User: A helical phenylalanine, with a tyrosine and several glutamates nearby, marks this site on a HigA family addiction module antidote protein from Cytophagales.

Target: MSNKRIVASDLVPGSVMHPGELLKEELHARNMKQIDLAKILGIAKNVMSEIINGRRNLTPELAVRLEQALEIKAEFWMKYQMAYEIDKIRIKNKKAIQKANISQKAKELLAST

Starting minibinder: GEGEEIPYTPKEIDKIYMAAFEVLSQAKFLGFSKEELKSVYLTMDKVVKYGSVKDAIKELKKKFPELRKIKFKYQ

Predicted starting complex, target first:
């Protein structure tokens, strides 16, 4: 008998959102350029771009600097960063479980023919 | 102090952004696209100057009827 496990969490999101995507929207809303924010934060332009594009994670230190620059609490930024990291793992784990179940079904179909 | 008519205080701003986090954290499981999630965020952000968390949530439920299914702690 095949043992299909129920997915570890039924609350797997359909997509993940890096806090940099919200930061980009915030900058547009304030008519503020990425390069100007990078100067305020004391980081290189390419580092800023990596954060905005979701290739580099926010750190608590940077989140505090964002709080000072934008008046949005560091806890807000870090909650999104943590949710992003957790959601990525949830999606990875669900895909691994689904892939295992598909492999078992494929073996069963081949055995029946 | 008390009762001054400023558009927002640090506590009010915190409440708006925390409510936005709660809405977005639940909306991503309702099939919202990233663009729709950004629109939710911007709607909350626009209310931050003039409204309470209750007003922001009310505006979101009008704009995105799917959010009526979500129970918010900040109502």
């Amino acid at each position: 008998m095949s043992n299909k496990r129920i997915v570890a969490s039924d609350l797997v999101p359909g997509s993940v959102m890096h806090p940099g995507e919200l930061l980009k929207e915030e900058l547009h809303a304030r008519n503020m350029k990425q390069i100007d924010l990078a100067k305020i934060l004391g980081i290189a332009k390419n580092v800023m771009s990596e954060i905005i594009n979701g290739r580099r994670n926010l750190t608590p230190e940077l989140a505090v600097r964002l709080e000072q620059a934008l008046e949005i609490k560091a806890e807000f930024w870090m909650k999104y960063q943590m949710a992003y990291e957790i959601d990525k793992i949830r999606i990875k784990n669900k895909k691994a479980i689904q892939k295992a179940n598909i492999s078992q079904k494929a073996k069963e179909l081949l055995a029946s023919t | 102090g008390e009762g001054e008519e400023i558009p927002y205080t640090p506590k009010e701003i915190d409440k708006i952004y925390m409510a936005a986090f709660e809405v977005l954290s639940q909306a991503k499981f309702l099939g919202f696209s990233k663009e729709e999630l950004k629109s939710v965020y911007l709607t909350m952000d626009k209310v931050v100057k003039y409204g309470s968390v209750k007003d922001a949530i009310k505006e979101l439920k009008k704009k995105f009827p799917e959010l009526r299914k979500i129970k918010f702690k900040y109502q």

What does F21S+K38R do? Binder Phe21 rests on target Lys79 and Tyr80, while binder Lys38 touches target Glu25 and salt-bridges Glu21.

Advisor: All structures and outcomes here are computed, not measured. Predicted binding is reduced. No reliable pose emerges, and the two edits' effects cannot be separated.

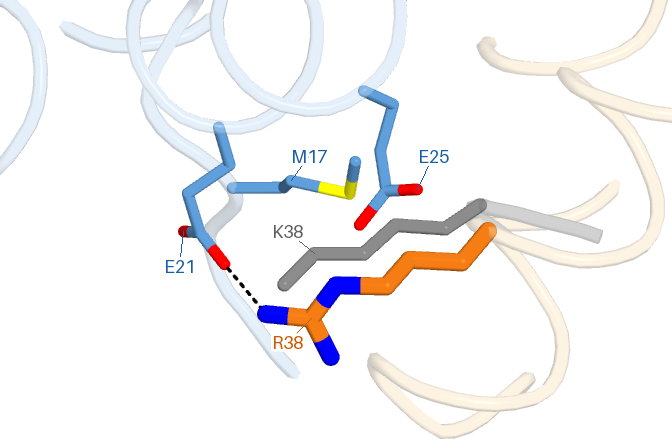
K38R near Met17, Glu21 and Glu25, with the old side chain gray, the new one orange and target residues blue. Dashes in these pictures mark polar contacts in a single prediction; the text goes by what most predictions agree on, which may be fewer bonds.

User: And K28F? Lys28, on the binder's first helix, touches target Pro13 and salt-bridges Asp87.

Advisor: Predicted binding is greatly reduced. The pose is uncertain, but phenylalanine cannot pair with an acid, a likely cost.

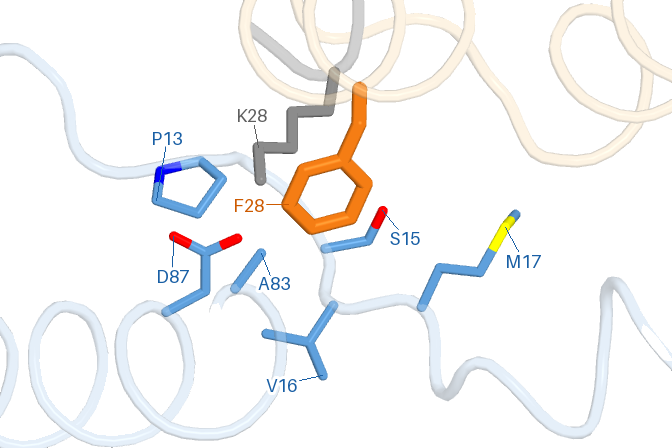
K28F, overlaid on the earlier pose, near target Pro13 and Asp87.

User: What about Y17W+Y41I? Binder Tyr17 lies against target Ile72 and Phe76; binder Tyr41 touches target Leu22 and Phe76 and hydrogen-bonds to Glu26.

Advisor: The pair is predicted to be deleterious, with no dependable pose. Isoleucine's lack of a hydroxyl or tryptophan's bulk could be responsible.

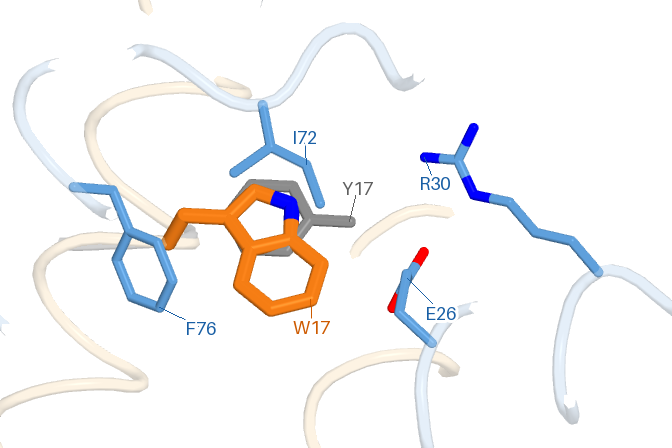
Y17W near target Glu26, Ile72 and Phe76.

User: K38G removes the second-helix side chain beside target Glu21 and Glu25. What follows?

Advisor: Predicted binding is reduced, and placement is uncertain. Glycine forfeits the salt bridge and may loosen the helix.

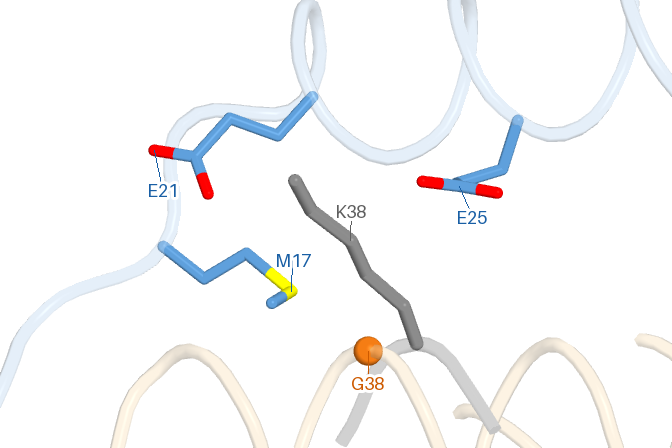
K38G near target Glu21 and Glu25.

User: How about F32N+L42N? The binder's loop residue Phe32 grazes target Ser15, and binder Leu42 leans on target Glu25.

Advisor: This is predicted to be deleterious. Without a trustworthy pose, it is unclear which polar replacement matters.

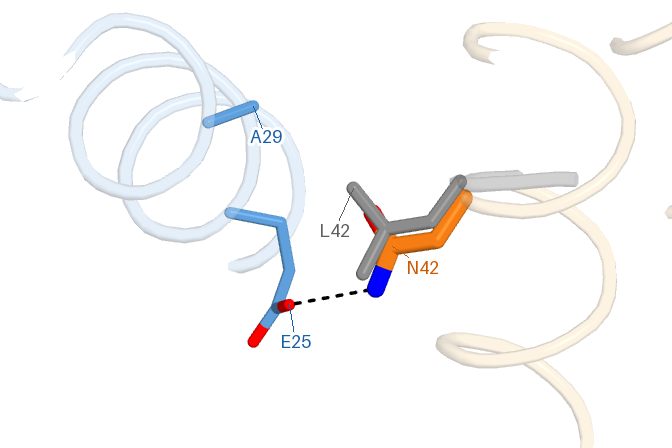
L42N near target Glu25 and Ala29.

User: And F21Y+Y41R, changing the rings against target Tyr80 and Leu22, respectively?

Advisor: Predicted binding is sharply reduced, with no settled pose. The added hydroxyl may not fit, or arginine may suit the hydrophobic patch poorly.

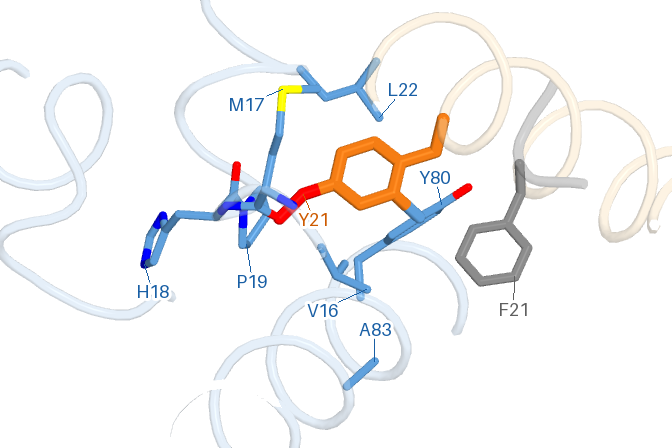
F21Y near target Leu22, Tyr80 and Ala83.

User: What does L42A do to the leucine contact with target Glu25?

Advisor: Predicted binding is improved, making this design the current lead. Alanine makes no stable target contact here. Perhaps a small, helix-favoring residue fits more easily beside the glutamate.

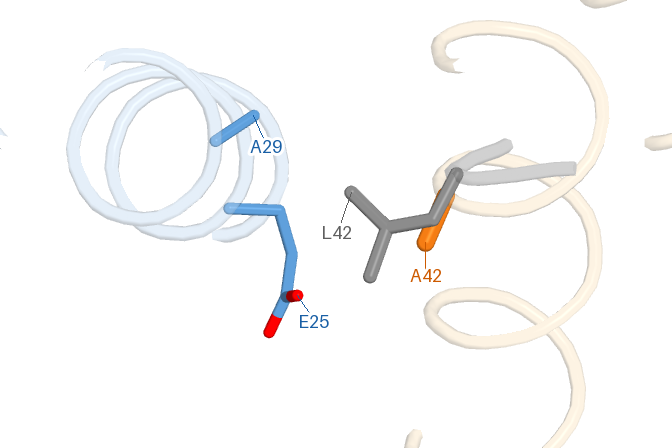
L42A near target Glu25 and Ala29.

User: What about adding M18D? Binder Met18 touches target Phe76 and Lys79.

Advisor: It is predicted to be beneficial and is carried forward. Aspartate still touches target Phe76 and salt-bridges Lys79, so charge pairing plausibly helps. Binder Leu24 also gains contact with target Leu22, while binder Lys34 stops packing against target Glu21.

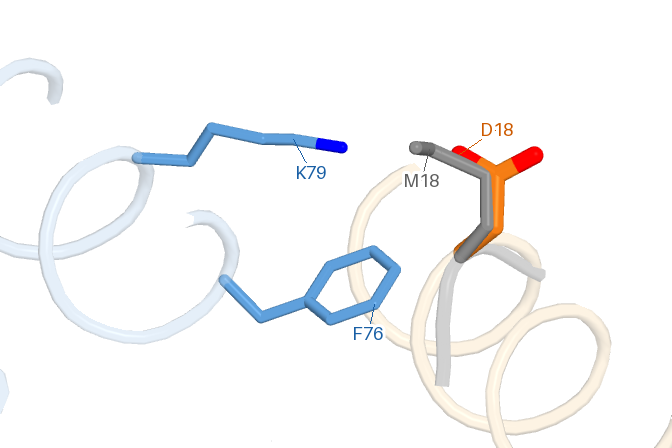
M18D near target Phe76 and Lys79.

User: And F21I? Binder Phe21 rests on target Lys79 and Tyr80, with a backbone hydrogen bond to the latter.

Advisor: Predicted binding is greatly reduced. Isoleucine touches target Phe76 and Lys79 but loses Tyr80, and binder Tyr17 loses a hydrogen bond to target Glu26. A short, branched side chain probably cannot match the ring's reach.

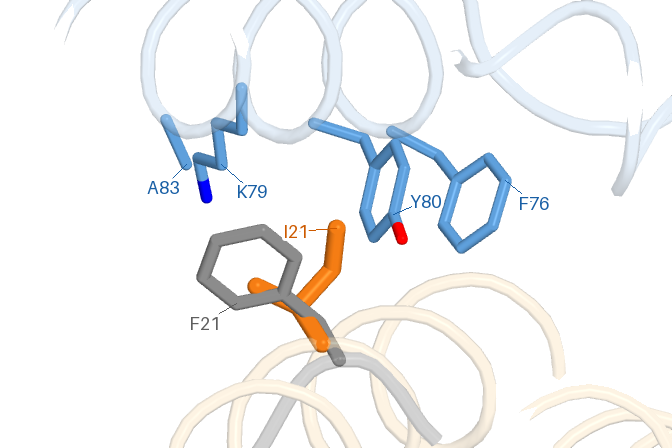
F21I near target Phe76, Lys79 and Tyr80.

User: F21V+F29R changes that same ring and binder Phe29, which covers the target's Leu11, Val12 and Pro13 loop. How does it fare?

Advisor: It is predicted to be strongly deleterious. No reliable pose results, though lost aromatic packing at either position could explain it.

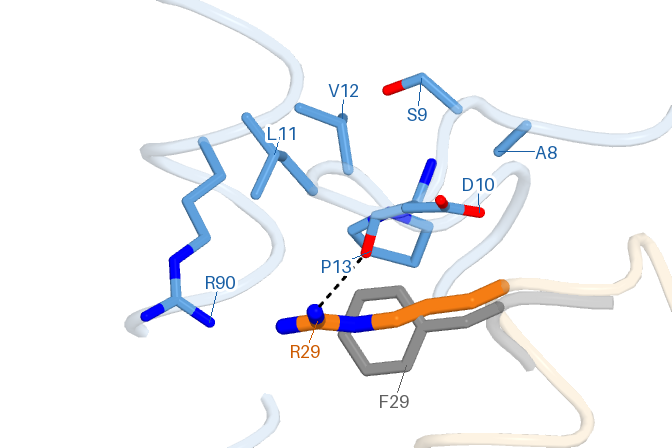
F29R near target Leu11, Val12 and Pro13.

User: What of D14P+Y17N? Binder Asp14 salt-bridges target Lys73, and binder Tyr17 spans target Glu26, Ile72 and Phe76.

Advisor: Predicted binding is much reduced. Proline only brushes target Lys73, and asparagine meets that lysine instead of tyrosine's partners. The lost contacts, or proline distorting the helix, may be responsible.

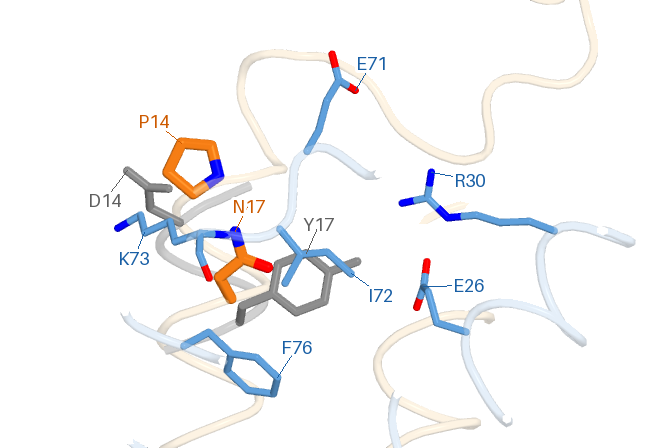
D14P+Y17N near target Glu26, Ile72, Lys73 and Phe76.

User: And D18E+K38F? Binder Asp18 pairs with target Lys79, and binder Lys38 with target Glu21.

Advisor: Together they are predicted to be highly deleterious. Glutamate keeps its bridge but loses target Phe76. Phenylalanine touches target Met17, Glu21, Leu22 and Glu25 but offers the acids no countercharge. Either change could matter.

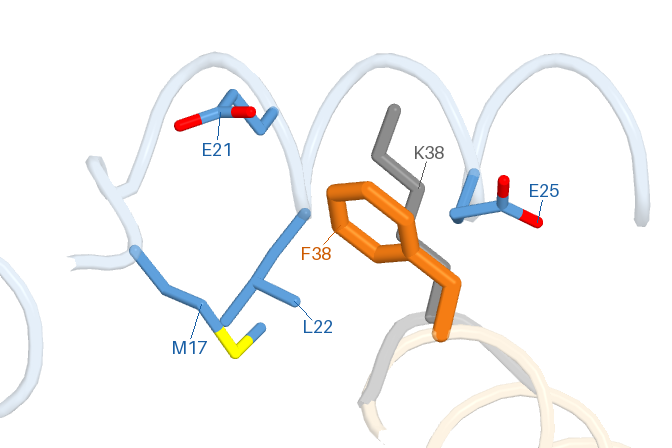
K38F near target Met17, Glu21, Leu22 and Glu25.

User: How about K28R+Y41N? Binder Lys28 meets target Pro13, Gly14 and Asp87; binder Tyr41 meets target Leu22, Glu25 and Glu26.

Advisor: Predicted binding is steeply reduced, and the pose is unresolved. Arginine keeps the charge but changes shape, while asparagine may be too short to replace tyrosine.

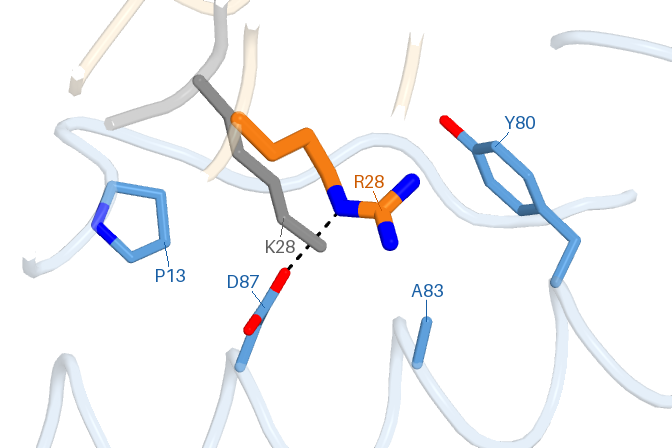
K28R near target Pro13 and Asp87.

User: What does L30Q+D45L do? Binder Leu30 has no lasting target contact, and binder Asp45 sits near target Glu26.

Advisor: Predicted binding is greatly improved, and this becomes the current lead. Binder Leu45 lies against target Glu25, Glu26 and Ala29, while binder Gln30 has no steady partner. Replacing charge repulsion with packing is the likely benefit, though neither edit is tested alone. Other contacts shift, including loss of binder Asp18's salt bridge.

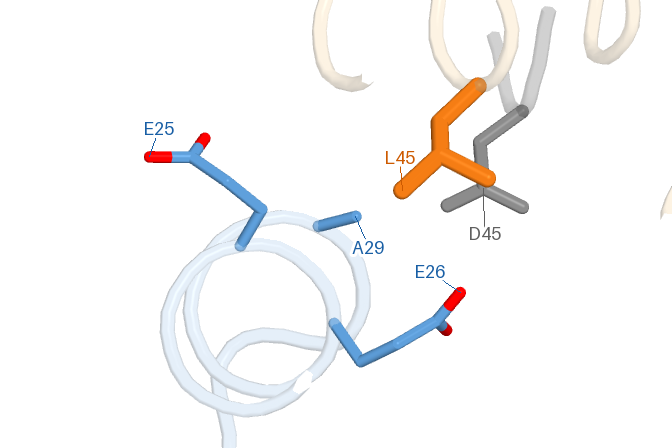
D45L near target Glu25, Glu26 and Ala29.

User: And K28S+L37P? Binder Lys28 still bridges target Asp87, and binder Leu37 touches target Met17.

Advisor: This is predicted to be strongly deleterious, with no dependable pose. Serine removes the charge, and proline may disrupt the second helix.

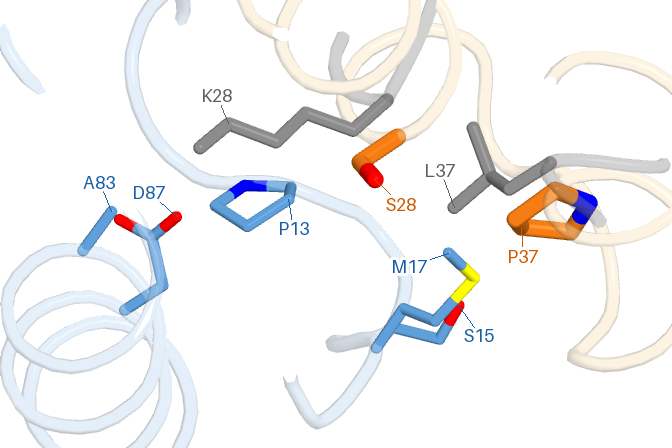
K28S+L37P near target Pro13, Met17 and Asp87.

User: What about D18H, now that binder Asp18 only grazes target Lys79?

Advisor: Predicted binding is greatly reduced. Histidine grazes the same lysine, and nearby contacts are both gained and lost, so the contacts do not explain the result.

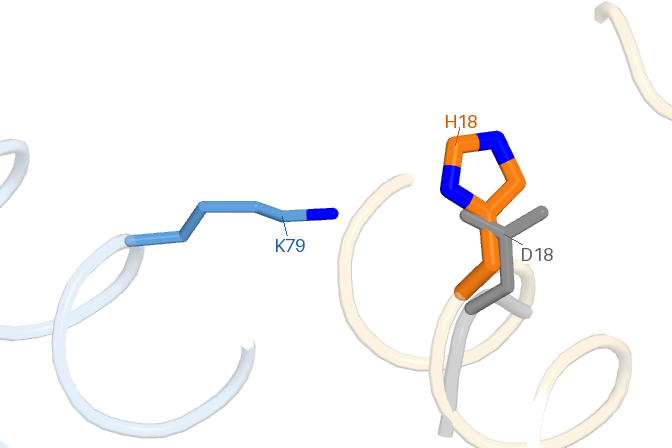
D18H near target Lys79.

User: And P7E+K38R? Binder Pro7, in a loop, has no steady target partner. Binder Lys38 now touches target Met17 and Glu25, close to the target's like-charged Lys24.

Advisor: The pair is predicted to be beneficial and joins the current lead. Arginine keeps the packing and salt-bridges target Glu21, while binder Glu7 makes no stable target contact. The bridge may be what helps, which would implicate serine in F21S+K38R, but no design isolates K38R.

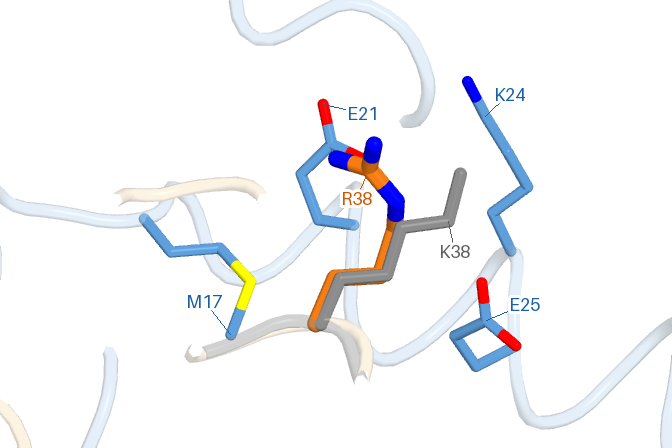
K38R near target Met17, Glu21, Lys24 and Glu25.

User: What does Y17L do? Binder Tyr17 still hydrogen-bonds to target Glu26 and rests on Ile72 and Phe76.

Advisor: Predicted binding is sharply reduced. Leucine keeps both hydrophobic contacts but loses target Glu26, suggesting that tyrosine's reach and hydroxyl matter.

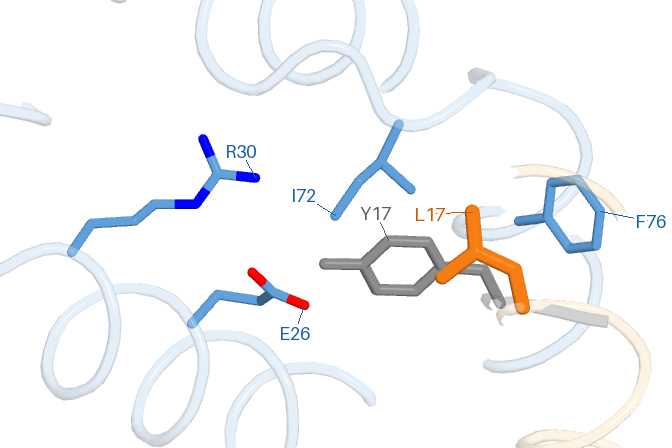
Y17L near target Glu26, Ile72 and Phe76.

User: Which design is best overall, and what does this target want?

Advisor: The best carries P7E+M18D+L30Q+K38R+L42A+D45L, with a confidently modelled interface and predicted binding greatly improved over the start.

Its sequence: GEGEEIEYTPKEIDKIYDAAFEVLSQAKFQGFSKEELRSVYATMLKVVKYGSVKDAIKELKKKFPELRKIKFKYQ

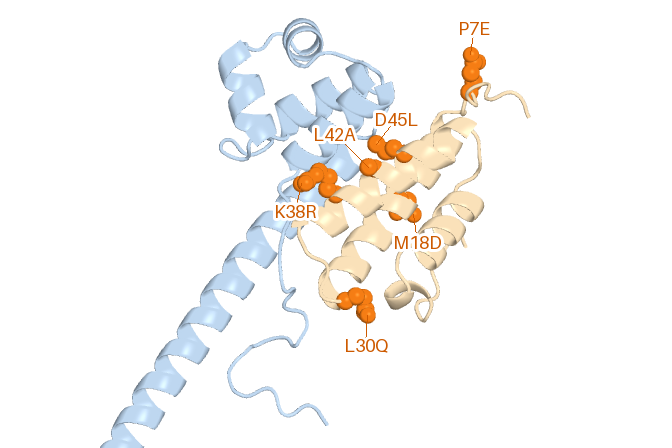
The final complex, with the target pale blue, the binder pale orange and side chains that differ from the start as orange spheres.

The predictions favor an aromatic framework on the binder: Tyr17 against target Ile72 and Phe76, and Phe21 against target Phe76, Lys79 and Tyr80. Binder Phe29 on the target's Leu11 to Pro13 loop and binder Tyr41 on target Leu22 also appear useful, though they are only edited in pairs. Both binder tyrosines hydrogen-bond to target Glu26.

Around these rings, they favor complementary charges, with binder Asp18, Lys28 and Arg38 facing target Lys79, Asp87 and Glu21, respectively. Beside target Glu25 and Glu26, they prefer a small residue at binder position 42 and probably leucine over an acid at 45. They argue against shrinking the interface rings, removing those paired charges, or putting glycine or proline into the contacting helices.